# Antibody Fv variants against glycine cleavage system H protein

The binder, an antibody Fv, covers a patch of strands and adjoining loops on glycine cleavage system H protein. This surface mixes acidic side chains with small polar residues and exposed hydrophobic groups.

Target sequence: MSQIPEELKYSKEHEWVRVDGNRAVIGITDFAQSELGDIVFVELPAIGAEVKAGETFGTVESVKTVSDLYAPVSGKVVEVNGNLGDAPEKVNEDPYGDGWMIAVEMSNPQEVASLLDANGYNAHINA

Starting Fv: VH: QVQLVQSGAEVKKPGASVKVSCKASGYTFTYYSIHWVRQAPGQGLEWMGYIRPKNGHTKYNEKFKGKATMTSDTSASTAYMELSSLRSDDTAVYYCARNIISNLDMAYWGQGTTVTVSS VL: DIVMTQSPSTLSASVGDRVTITCKASQSIKSYLAWYQQKPGKAPKLLISDASKLQSGVPSRFSGSGSGTEFTLTISSLQPDDFATYFCQQRKYFPFTFGQGTKLEIK

Residues are numbered sequentially along each chain, not by an antibody scheme. All structures and binding effects are computed predictions, not measurements. Each round is compared with the reference, meaning the best design so far.

## 1. Heavy-chain Arg52Tyr + Asn103Thr

The short version for heavy-chain Arg52Tyr + Asn103Thr is much better predicted binding. In CDR-H2, Arg52 packs against target Phe41 and forms salt bridges with target Glu43 and Glu61. Tyrosine gives up both bridges and lies against Phe41 and Glu43. In CDR-H3, Asn103 only grazes target Thr56 and Asp68, whereas threonine settles against Thr56.

Nearby, heavy-chain Ser102 loses a backbone hydrogen bond to target Thr56 and gains contact with target Phe57, while light-chain Lys92 adds a hydrogen bond to the backbone of target Val66. Better packing may outweigh the lost charge pairs, though neither replacement can be credited alone. Both carry forward.

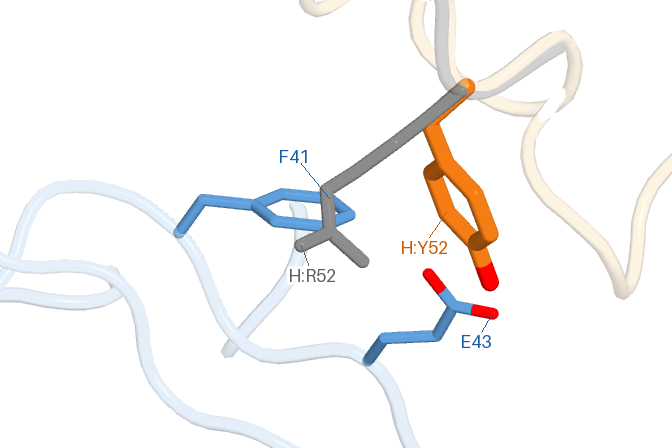
Heavy-chain Arg52Tyr is shown with the old binder laid onto the new pose, the old side chain in gray, the new one in orange, and target Phe41 and Glu43 in blue. Each close-up shows one of several predicted models, with close polar atoms joined by dashes; a bond that most other predictions lack is treated as absent in the text.

## 2. Light-chain Phe94Tyr

Following light-chain Phe94Tyr, predicted affinity falls far below that of the reference. Phe94, in CDR-L3, nestles among target Glu61, Lys64, Thr65 and Val66, and its backbone hydrogen-bonds to that of Lys64. The variant cannot be placed reliably on the target, so its contacts are unknown. The added hydroxyl may be hard to accommodate in this close-fitting site. Phenylalanine stays.

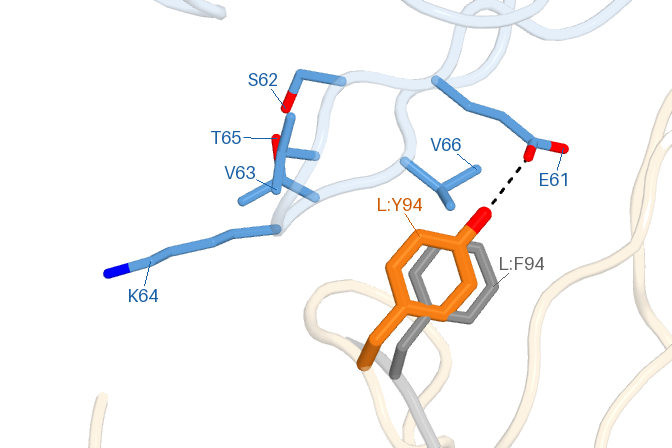
Light-chain Phe94Tyr is shown with target residues Glu61 through Val66.

## 3. Light-chain Tyr93Asn

With light-chain Tyr93Asn, the modelled complex seems far more loosely bound. Tyr93 of CDR-L3 rests against target Thr65, while the asparagine variant yields no trustworthy binding geometry. A short polar amide probably cannot replace the broad packing surface of a ring. The reference is unchanged.

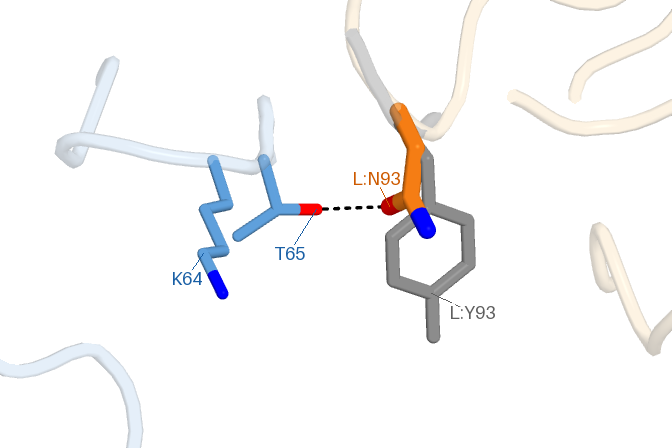
Light-chain Tyr93Asn appears beside target Lys64 and Thr65.

## 4. Heavy-chain His57Leu

Heavy-chain His57Leu is expected to make the Fv a much poorer binder than the reference. His57, in CDR-H2, both contacts target Phe41 and hydrogen-bonds to target Glu61. Leucine has neither a flat ring nor a polar group, which could explain the loss, although the variant's placement is too uncertain to confirm this. Histidine is kept.

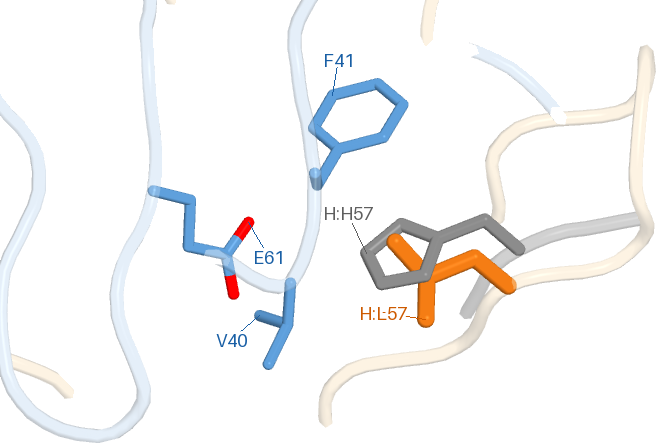
Heavy-chain His57Leu is drawn with target Val40, Phe41 and Glu61.

## 5. Heavy-chain Leu104His

For heavy-chain Leu104His, the computed call is improved binding relative to the reference. This CDR-H3 position sits against target Val66 both before and after, so the contacts do not explain the gain. One possibility is that histidine suits the polar, acidic surroundings better while preserving the packing. The variant becomes the reference.

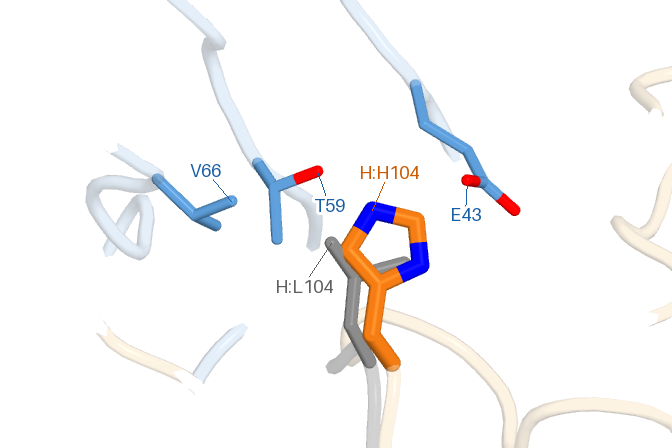
Heavy-chain Leu104His is shown among target Glu43, Thr59 and Val66.

## 6. Heavy-chain Tyr31Ser

Under heavy-chain Tyr31Ser, the interface is predicted to become neither appreciably stronger nor weaker. Tyr31 of CDR-H1 leans on target Ala46, whereas serine only brushes target Glu43 and Ala46. Heavy-chain His104 also picks up a hydrogen bond to target Glu61. Either the ring contributes little or the new bond offsets its loss. The reference retains tyrosine.

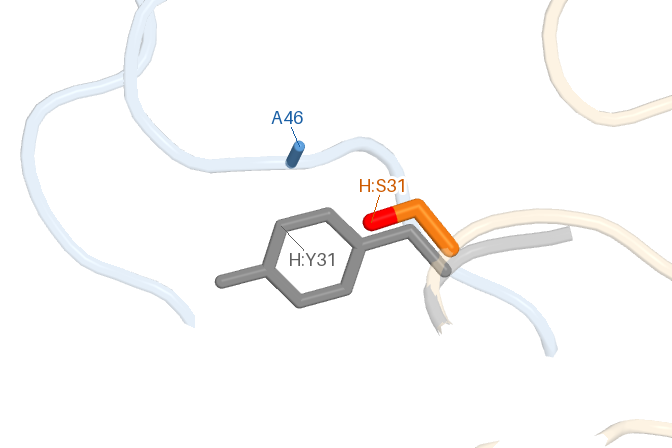
Heavy-chain Tyr31Ser appears next to target Ala46.

## 7. Heavy-chain Asp105Ile

In short, heavy-chain Asp105Ile gives better predicted binding. Neither side chain at this CDR-H3 position holds a lasting contact with the target, but other heavy-chain contacts shift. Tyr50 gains packing against target Glu61, His104 hydrogen-bonds to the same glutamate, and Ser102 trades contact with target Thr56 for target Gly58.

The benefit is presumably indirect. Isoleucine may alter how the loop sits, or removing a negative charge may ease the approach to an acidic surface. The replacement carries forward.

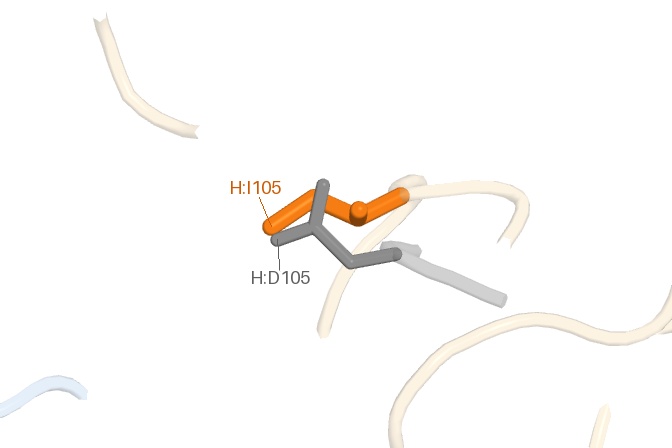
Heavy-chain Asp105Ile is shown with no target residue close enough to draw.

## 8. Heavy-chain Tyr50Ile + light-chain Tyr32Asp

Computed affinity drops sharply following heavy-chain Tyr50Ile + light-chain Tyr32Asp. In the reference, Tyr50 of CDR-H2 both packs against and hydrogen-bonds to target Glu61. Tyr32 of CDR-L1 covers target Ser67 and Asp68 and bonds to the latter's backbone.

No dependable arrangement emerges for the variant. It lacks both rings and their hydroxyls, and the new aspartate could repel target Asp68, but the loss cannot be apportioned between the replacements. Neither is kept.

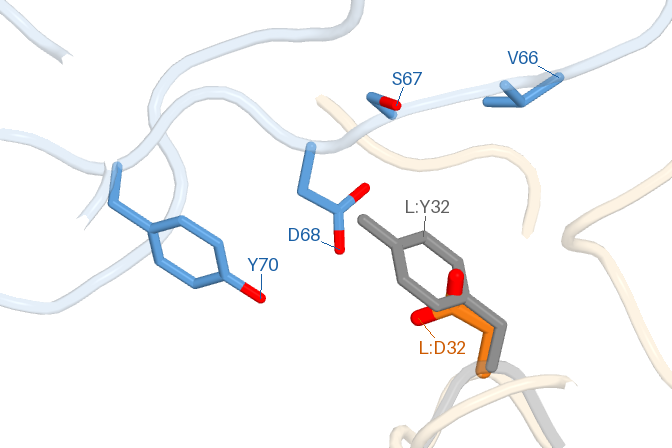
Light-chain Tyr32Asp is drawn with target Val66, Ser67, Asp68 and Tyr70.

## 9. Light-chain Phe94Lys

With light-chain Phe94Lys, the complex is modelled as much more loosely bound. The reference phenylalanine still touches target Glu61, Lys64, Thr65 and Val66, while the lysine variant has no convincing position on the target. Lysine could in principle pair with Glu61, but a flexible, charged chain is probably a poor substitute for a nonpolar ring, especially beside target Lys64. The reference stands.

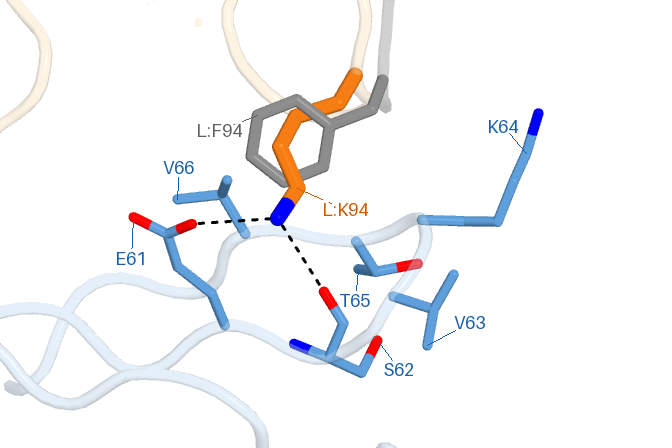
Light-chain Phe94Lys is shown against target residues Glu61 through Val66.

## 10. Light-chain Phe94Tyr

Applied to the current reference, light-chain Phe94Tyr makes the Fv far inferior in predicted binding, as it does in round 2. This time the contacts can be read. Tyrosine keeps the backbone bond to target Lys64 and the packing against target Glu61, Lys64 and Val66, and it adds a hydrogen bond to Glu61. However, it loses contact with target Thr65, and heavy-chain Tyr50 no longer packs against Glu61.

An extra hydrogen bond need not be a net gain: here it may fail to repay the disturbed packing and the cost of removing a hydroxyl from water. Phenylalanine again stays.

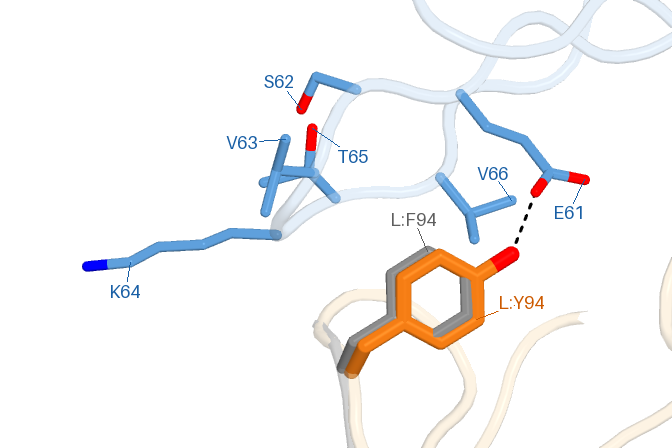
Light-chain Phe94Tyr appears with the target segment from Glu61 to Val66.

## 11. Heavy-chain Ile101Asn + light-chain Tyr93Phe

For heavy-chain Ile101Asn + light-chain Tyr93Phe, the prediction is improved binding over the reference. Ile101 of CDR-H3 makes no persistent target contact, while asparagine lightly touches target Thr56, Phe57 and Gly58. Light-chain Phe93 rests on target Thr65 as tyrosine does, suggesting that the hydroxyl is dispensable.

Elsewhere, heavy-chain Tyr50 gains packing with target Phe41, and heavy-chain Ser102 with target Glu43 and Leu44. A closer heavy-chain fit may underlie the gain, but neither replacement is tested alone. Both enter the reference.

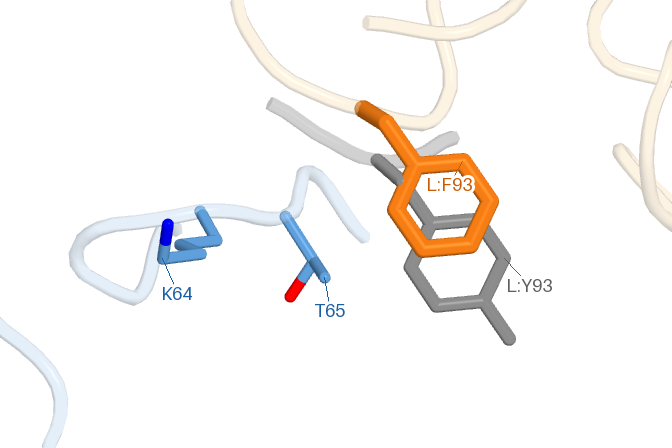
Light-chain Tyr93Phe is shown beside target Lys64 and Thr65.

## 12. Light-chain Phe93Trp

Under light-chain Phe93Trp, the interface is expected to stay about as strong. Tryptophan takes over the contact with target Thr65, and the backbone of light-chain Lys92 gains a hydrogen bond to that threonine. The larger ring reaches no further target residue, so a single ring may already supply the useful surface. The reference keeps phenylalanine.

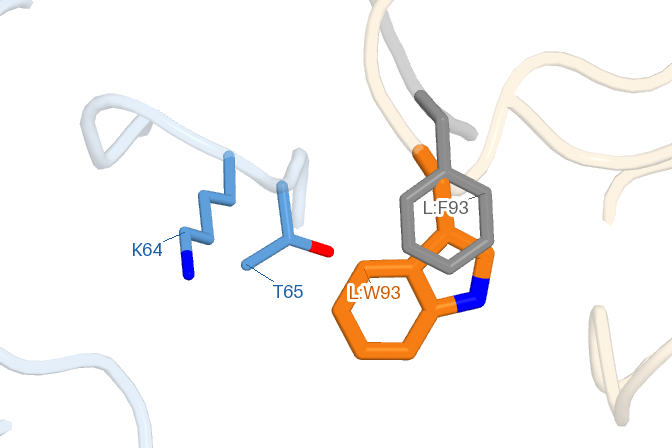
Light-chain Phe93Trp is drawn with target Lys64 and Thr65.

## 13. Heavy-chain Asn55Met

The short version for heavy-chain Asn55Met is essentially no change in predicted binding. Asn55 of CDR-H2 skims target Phe41 and Gly85, and methionine makes fuller contact with both. Meanwhile, heavy-chain Ser102 loses touch with target Gly58, so the effects may cancel. The replacement is not carried forward.

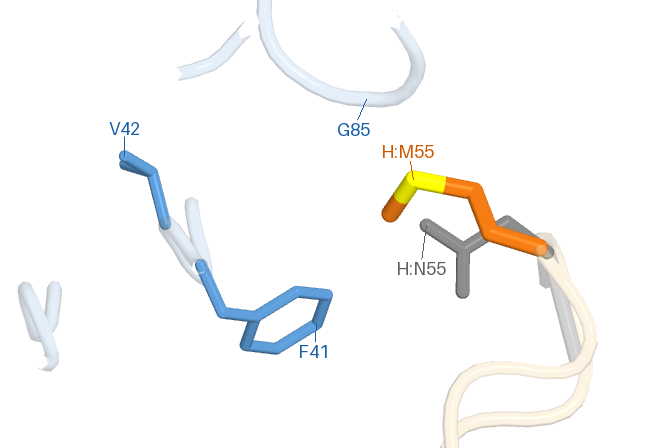
Heavy-chain Asn55Met appears with target Phe41, Val42 and Gly85.

## 14. Heavy-chain Thr103Ser

Predicted affinity is roughly maintained following heavy-chain Thr103Ser. Threonine packs against target Thr56, whereas serine, lacking its methyl group, makes only glancing contacts with target Glu43, Thr56, Thr59 and Asp68. Heavy-chain Ser102 again loses contact with target Gly58. These packing contacts appear to matter little, and the reference keeps threonine.

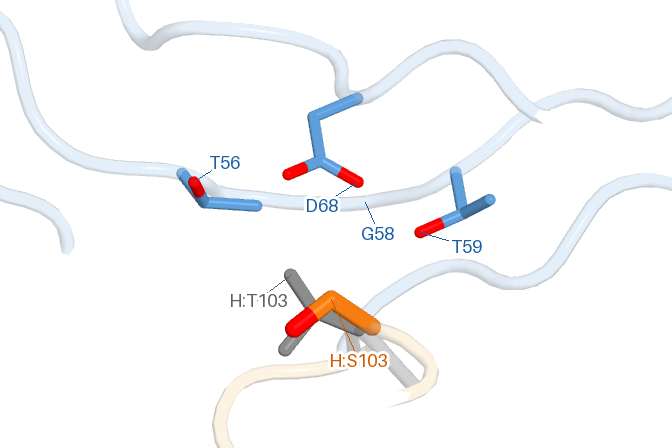
Heavy-chain Thr103Ser is shown among target Thr56, Gly58, Thr59 and Asp68.

## The resulting design

The best design overall comes from round 11 and is predicted to bind far better than the start, with a confidently modelled interface. It carries heavy-chain Arg52Tyr + Ile101Asn + Asn103Thr + Leu104His + Asp105Ile and light-chain Tyr93Phe.

Final Fv: VH: QVQLVQSGAEVKKPGASVKVSCKASGYTFTYYSIHWVRQAPGQGLEWMGYIYPKNGHTKYNEKFKGKATMTSDTSASTAYMELSSLRSDDTAVYYCARNINSTHIMAYWGQGTTVTVSS VL: DIVMTQSPSTLSASVGDRVTITCKASQSIKSYLAWYQQKPGKAPKLLISDASKLQSGVPSRFSGSGSGTEFTLTISSLQPDDFATYFCQQRKFFPFTFGQGTKLEIK

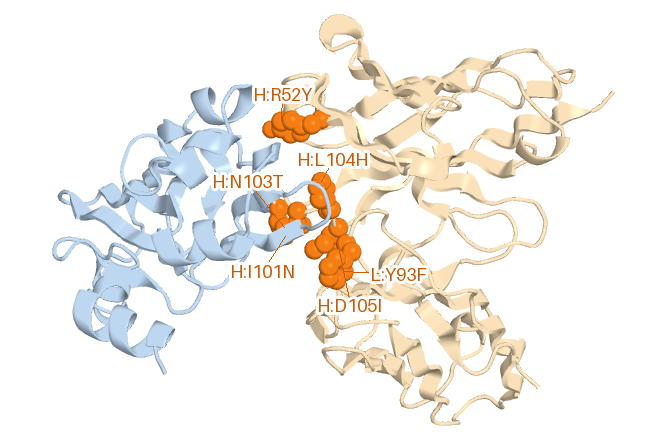
The whole final complex shows the target in pale blue and the binder in pale orange, with side chains that differ from the start as orange spheres.

## What this target wants from a binder

Along target Glu61 to Asp68, the predictions favor aromatic packing from the light chain. Light-chain position 94 prefers phenylalanine, while position 93 accepts phenylalanine, tyrosine or tryptophan. Light-chain Lys92 supplies backbone pairing with target Val66, and light-chain Arg91 a salt bridge to target Asp68, though neither is varied here.

Around target Phe41, Glu43 and Glu61, the favored design presents rings with polar groups: heavy-chain Tyr50, Tyr52, His57 and His104. Of these, only the histidines are tested individually, and both outperform leucine. Isoleucine is favored over aspartate at heavy-chain position 105 despite making no steady contact. Heavy-chain positions 31, 55 and 103 appear more tolerant.

The predictions argue against tyrosine or lysine at light-chain position 94, asparagine at light-chain position 93, and the pairing of heavy-chain Tyr50Ile + light-chain Tyr32Asp. They favor preserving close ring packing at the centre of the site, even where a replacement offers another hydrogen bond.